Point mutations in a minibinder against a DUF3365 domain

The target is a DUF3365 domain-containing protein from a Xanthomonadales bacterium.

Target sequence: MKHILPALALLALSLNTHGGQQNDVTAAKSAIKEFAGALQAELKTAMQAGGPVAAIGVCNTQAPQIAEEVSSAHGMKLSRVSLKNRSPGNVPSAWQTAVLEKFEVRKAAGEDVGSLAWSETASVDGGQEFRFMKAIPTGGICLTCHGVTIAPDVKQQLAALYPEDRATGFSEGDIRGAFVVTKSLD

Starting minibinder: QNLAAMMAELEEMMEELVAEYEEFLKEAAENGIPEDSEEYQKEKEEFNEKFDEMFDAMDELWDAMFQ

Here is the predicted structure of the unmutated complex.
Amino acid sequence: MKHILPALALLALSLNTHGGQQNDVTAAKSAIKEFAGALQAELKTAMQAGGPVAAIGVCNTQAPQIAEEVSSAHGMKLSRVSLKNRSPGNVPSAWQTAVLEKFEVRKAAGEDVGSLAWSETASVDGGQEFRFMKAIPTGGICLTCHGVTIAPDVKQQLAALYPEDRATGFSEGDIRGAFVVTKSLD
Amino acid sequence: QNLAAMMAELEEMMEELVAEYEEFLKEAAENGIPEDSEEYQKEKEEFNEKFDEMFDAMDELWDAMFQ
Repeated sequence: MKHILPALALLALSLNTHGGQQNDVTAAKSAIKEFAGALQAELKTAMQAGGPVAAIGVCNTQAPQIAEEVSSAHGMKLSRVSLKNRSPGNVPSAWQTAVLEKFEVRKAAGEDVGSLAWSETASVDGGQEFRFMKAIPTGGICLTCHGVTIAPDVKQQLAALYPEDRATGFSEGDIRGAFVVTKSLD
Repeated sequence: QNLAAMMAELEEMMEELVAEYEEFLKEAAENGIPEDSEEYQKEKEEFNEKFDEMFDAMDELWDAMFQ
């Protein structure tokens, strides 16, 4: 009889301490999966209508809009960053750069790039911020835009749309970049 | 599962499919095959089925990444 009361108290403490962060990790993964699904649907439609050239247009024009829609739906900020930028808007911040460097260390230690994720709750001005990053391997969601040099038309389209494109220096198995999800907790 | 091997396979499938599709477009233009012809639409449907298989493989890849 007396053994039940201590177990209930421990369970309550566990739920209060871990439930919030684990719920945010689950929500961040759900947001990224929802983004990937929506982007894949637009890529599929474009590929069927106009092939790889049309699909590049989806990556350039619709991917940012989908990220905004998913962010609003989940109450989180979803973005993408890269160590070798295709677009100036994808430059990582200082803490995001540090996490990307940690991903490179974990890759060098033998971890599968497709499994690399990281999260933390950080103290920021005005409260706390949930932070989540998921590595994007080369050959990720925008395969036709970056990791595939298959047709002169695709290569020419990339050069025209992204004149400062640095992403073409990636090899198979490299870390392309990361998804970044943040949420203000207070 | 080996996520690097899944990525390499998907990338290879994409490269092959895109090359075949562009060759089809070139042949259709050279032979004067109209886009609204039964011949053209049959070939396009076959490519769309292959694109669907590629996107199914993408979905499986994303599921594996979030296990």

All structures and outcomes here come from a structural model, so they are likely but unverified predictions.

The first mutation is E12R, in the binder's first helix. The starting design has no reliable pose, so E12 has no contacts to assign. Compared with that design, the variant ranks higher for predicted binding. R12 forms a salt bridge with target E172, and swapping a negative charge for a positive one near that acid probably helps the helix settle. This variant becomes the parent, meaning the best design so far, on which further mutations are made.

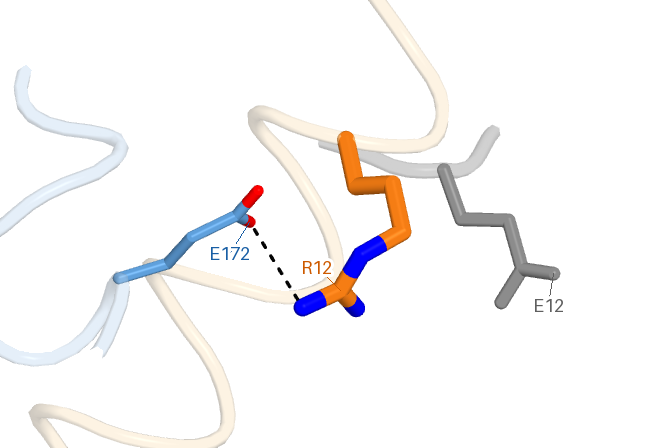
E12R with target E172, showing the old side chain in gray, the new one in orange and the target's residues in blue. Throughout, dashed lines are the polar contacts of just the one model drawn; the text follows the consensus of the predictions, so the two can differ.

Next come E11L, R12H and K44R together. In the parent, E11 rests on target T138 and G139 and hydrogen bonds to the G139 backbone, R12 pairs with target E172, and binder K44, in the second helix, hydrogen bonds to the backbone of target A49. The trio leaves the modelled hold looser, with no dependable pose. Leucine cannot make the side-chain hydrogen bond and histidine is mostly uncharged, but the blame can't be divided among the three. The parent stays.

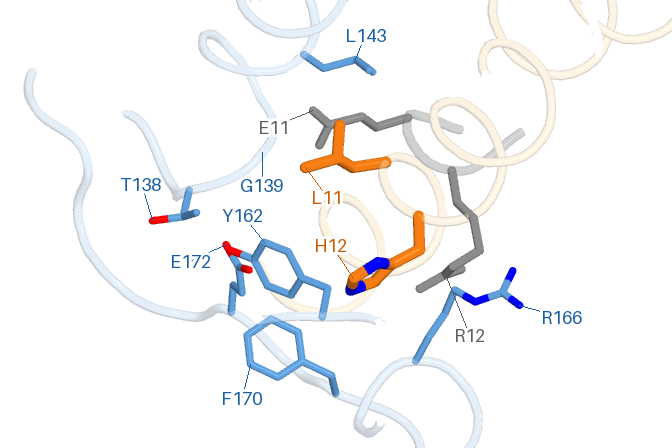
E11L and R12H, with target residues including T138, G139 and E172.

F55I changes a second-helix phenylalanine that lies against target L43, K44 and M47. With it, the binder is predicted to hold more firmly. I55 touches target Q40 and K44, while binder F51 picks up target L43 and A55, and binder Y21 reaches target M47. A few contacts go, including the hydrogen bond from binder D52 to target Q48. The smaller side chain may let other aromatics move onto this hydrophobic patch. F55I is carried forward.

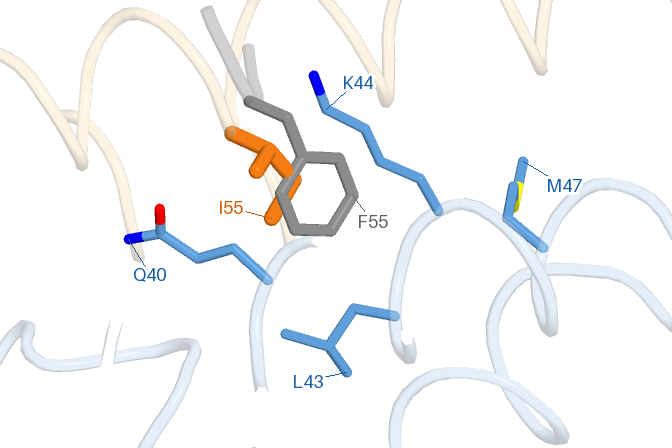
F55I, with target Q40, L43, K44 and M47.

M58K, a turn along the same helix, replaces a methionine that only grazes target Q40, G139 and I141. The variant is likely far weaker than the parent, and the model can no longer place it with confidence. Such light contacts hardly explain the drop, though a charge may be costly to tuck between the two proteins here. M58 is kept.

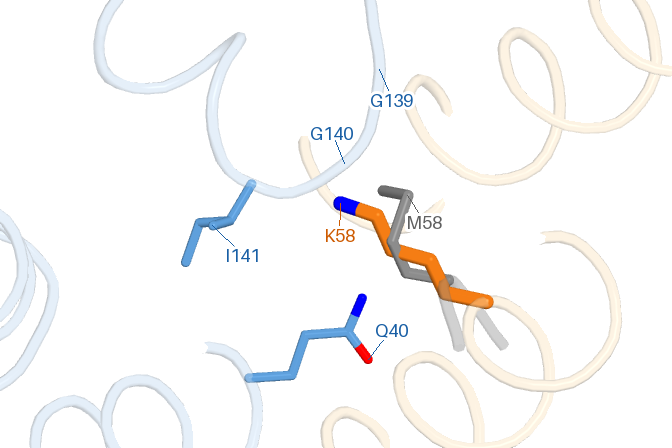
M58K, with target Q40, G139, G140 and I141.

Y21F removes the hydroxyl from a first-helix tyrosine that contacts target M47, G51 and P52. Against the parent, it ranks far lower for predicted binding. F21 keeps only P52, and binder F51 loses target L43 and A55, despite some gains along the first helix. The tyrosine had no hydrogen bond to the target, so my guess is that this particular packing arrangement is easily disturbed. The mutation is dropped.

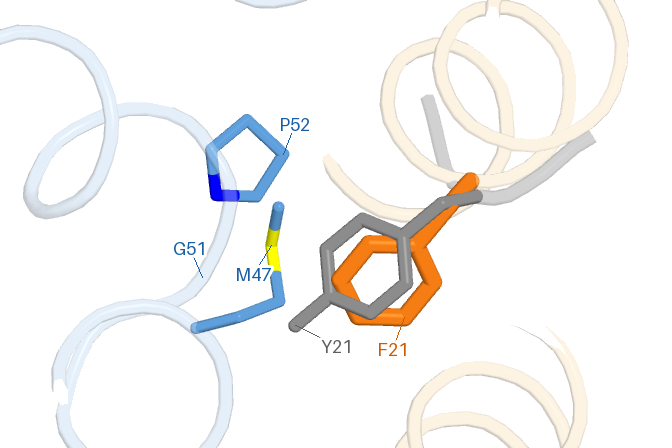
Y21F, with target M47, G51 and P52.

The following variant pairs Y21F with I55F, changing the tyrosine on target M47, G51 and P52 and the isoleucine on target Q40 and K44. The pair leaves the computed grip far looser, with no trustworthy pose. Restoring the ring at 55 evidently doesn't rescue F21 in this background, and the parent is unchanged.

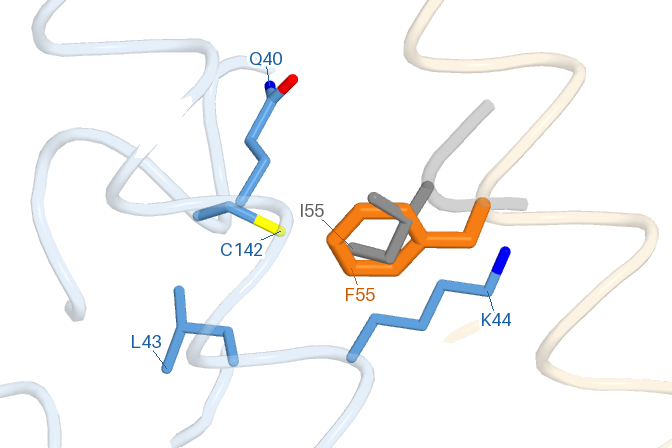
I55F, with target Q40, L43, K44 and C142.

E11Q alters the first-helix glutamate that sits on target G139 and hydrogen bonds to its backbone. With it, the binder is expected to hold far less firmly, and again no pose is reliable. Glutamine is nearly the same size, which points to the charge: a carboxylate is a stronger acceptor for backbone NH groups than an amide. This also fits the earlier result with leucine among the mutations. E11 stays.

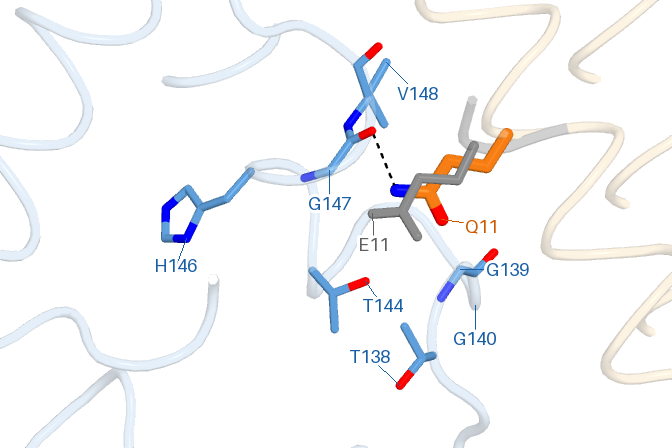
E11Q, with target residues including T138, G139 and G140.

Now I55F is combined with F66L. I55 touches target Q40 and K44, and F66, at the end of the second helix, lies among target K29, I32, K33 and K134. This variant is likely tighter than the parent. The pose shifts, F55 covers target Q40, L43, K44, M47 and C142, and L66 keeps the same neighbors as F66. Binder E11 gains a hydrogen bond to the target G140 backbone, while binder Y21 leaves target M47.

Since I55F is a reversion, this variant differs from the E12R design only by F66L, and it outranks a design that already beat that one. So the leucine helps when 55 is phenylalanine, perhaps by fitting better between target I32 and the lysine stems. Both mutations are carried forward.

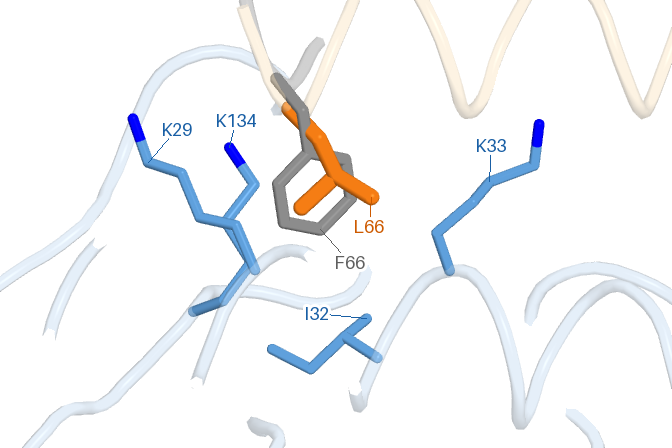
F66L, with target K29, I32, K33 and K134.

V18A trims a first-helix valine that just brushes target P52. It ranks about level with the parent for predicted binding. A18 makes similarly faint contact with target A151, suggesting that this side chain carries little of the interface. The parent is retained.

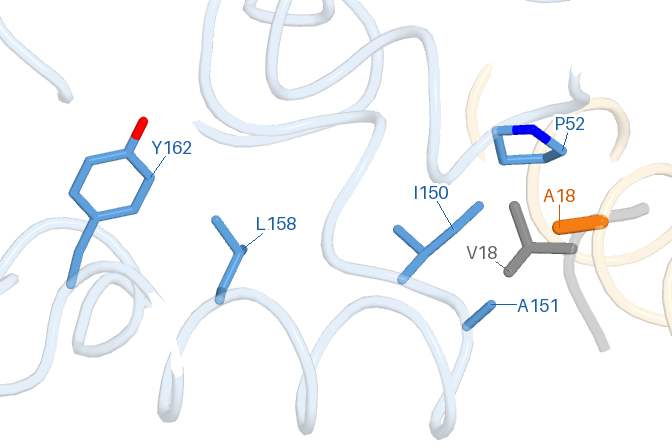
V18A, with target residues including P52 and A151.

N48Y enlarges a second-helix asparagine resting on target Q48. It leaves the modelled hold much as it was. Y48 lies against target M47 and Q48 and hydrogen bonds to their backbones, but binder E11 and M14 lose their contacts with target G140. Gains and losses may simply cancel, and the mutation is not adopted.

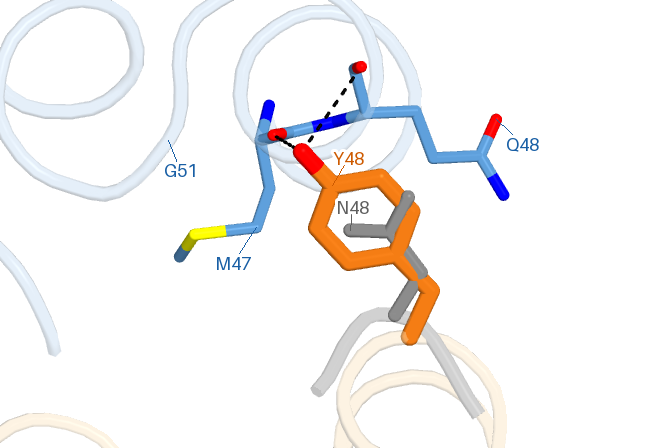
N48Y, with target M47, Q48 and G51.

D52L replaces the second-helix aspartate that forms a salt bridge with target K44. With it, the binder is predicted to hold less firmly. L52 still touches that lysine, and the pose shifts. Nonpolar contact is probably a poor substitute for the charge pair, so D52 stays.

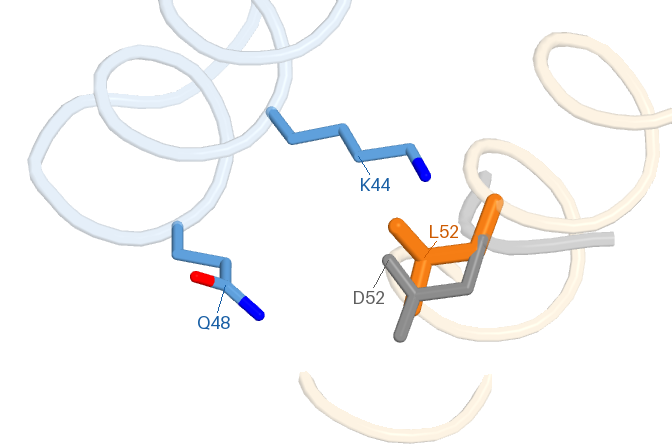
D52L, with target K44 and Q48.

Then come N2T, Y21F and N48D. N2, in the binder's N-terminal loop, has no lasting target contact, Y21 lies on target G51 and P52, and N48 rests on target Q48. The combination is likely tighter than the parent. The pose shifts, T2 touches target D112, D48 adds a backbone hydrogen bond to target Q48, and F21 has no consistent contact.

No single mutation can take the credit. Binder L3 gains a backbone hydrogen bond to target D112, but it did so with N48Y and D52L too, so that alone is no explanation. Y21F was costly earlier, so its effect seems to depend on the surrounding residues and pose. All three are carried forward.

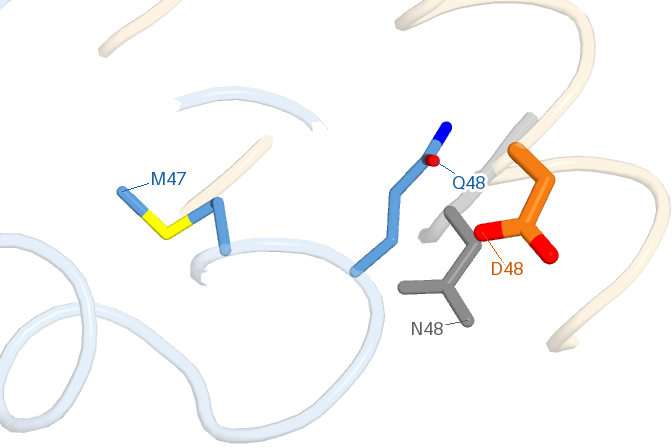
N48D, with target M47 and Q48.

M58R changes the methionine that now lies against target Q40. Relative to the parent, it ranks lower for predicted binding. Yet R58 hydrogen bonds to target Q40 and to the backbones of target G139 and G140, and contacts are gained elsewhere. Taken with M58K, this suggests that stripping water from a positive charge here costs more than new bonds repay. M58 remains.

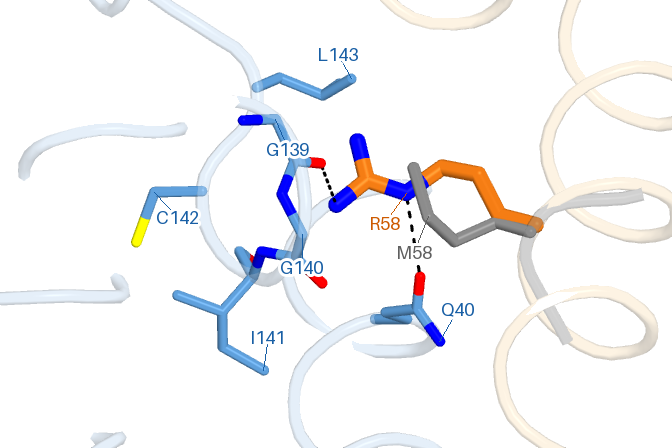
M58R, with target residues including Q40, G139 and G140.

M14I and V18G sit a turn apart in the first helix. In this parent M14 has no persistent target contact, and V18 touches target M47. The pair leaves the computed grip tighter. I14 meets target L143 and T144, and G18 only skims target P52. Farther along, binder F21 settles on target Q48 and G51, and binder L25 on target G50. Less bulk at 18 may let the helix approach while isoleucine adds hydrophobic contact, but the two effects aren't separated. Both are kept.

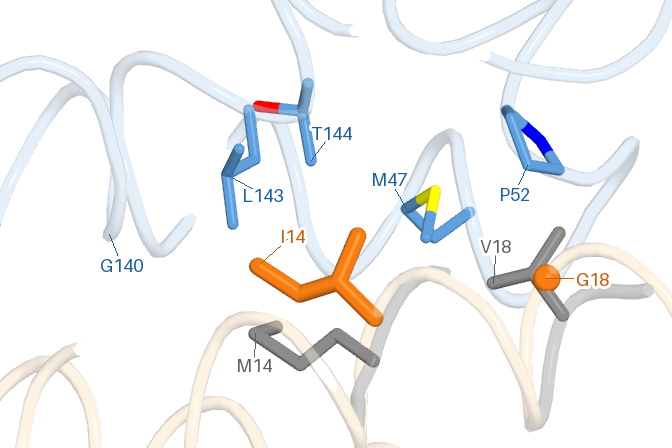
V18G and M14I, with target M47, P52, G140, L143 and T144.

A5G and E22A are also in the first helix. A5 makes no regular target contact, while E22 rests on target P52 with its charge close to target D153. With both, the binder is expected to hold more firmly. G5 only grazes target E172, A22 only grazes target P52, and binder W62 loses target I141. Relief of the repulsion between two acids is the most plausible reason, though A5G may contribute. Both are carried forward.

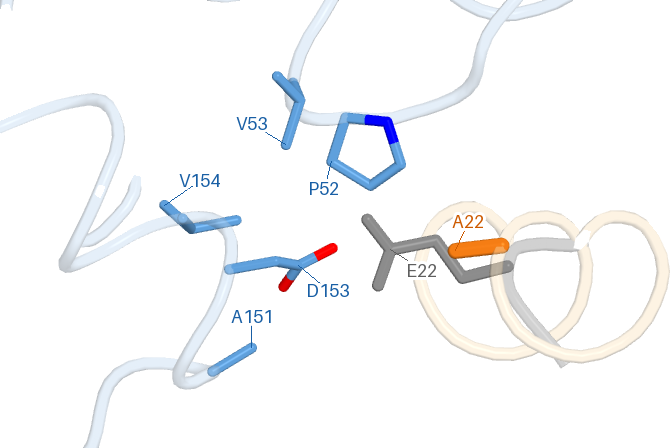
E22A, with target residues including P52 and D153.

That variant is the best overall, with a confidently modelled interface and far better predicted binding than the start. Its net mutations are N2T, A5G, E12R, M14I, V18G, Y21F, E22A, N48D and F66L.

Final minibinder: QTLAGMMAELERMIEELGAEFAEFLKEAAENGIPEDSEEYQKEKEEFDEKFDEMFDAMDELWDAMLQ

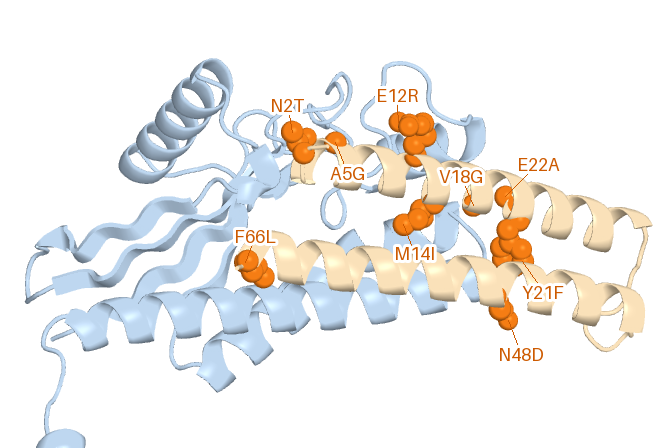
The final complex, with the target in pale blue, the binder in pale orange and the side chains that differ from the start as orange spheres.

For this target, the predictions favor a second helix with hydrophobic side chains flanked by acids. Binder F51 and F55 cover the target's Q40, L43, K44, M47 and Q48, although isoleucine at 55 also scored well in one background. Binder M58 meets target Q40, W62 sits on target A36 and F179, and M65 on target G114 and P137. At 66, leucine is preferred to phenylalanine beside target I32. Binder D52 pairs with target K44, and binder D59 and D63 with target K33. Several of these, including F51, W62 and M65, were never mutated, so their importance is inferred from contacts alone.

On the first helix, the predictions favor glutamate at 11 against the target G139 backbone, with binder M7 on target P137 and binder residues 2 to 4 against target D112. Arginine at 12 helped establish a pose, though its salt bridge is not among the final contacts. Small residues at 18 and 22 suit the region near target P52, and the best aromatic at 21 depends on context. The things to avoid are neutralizing binder E11 or D52, putting a positive charge at 58 and, less certainly, leaving an acid at 22 next to target D153.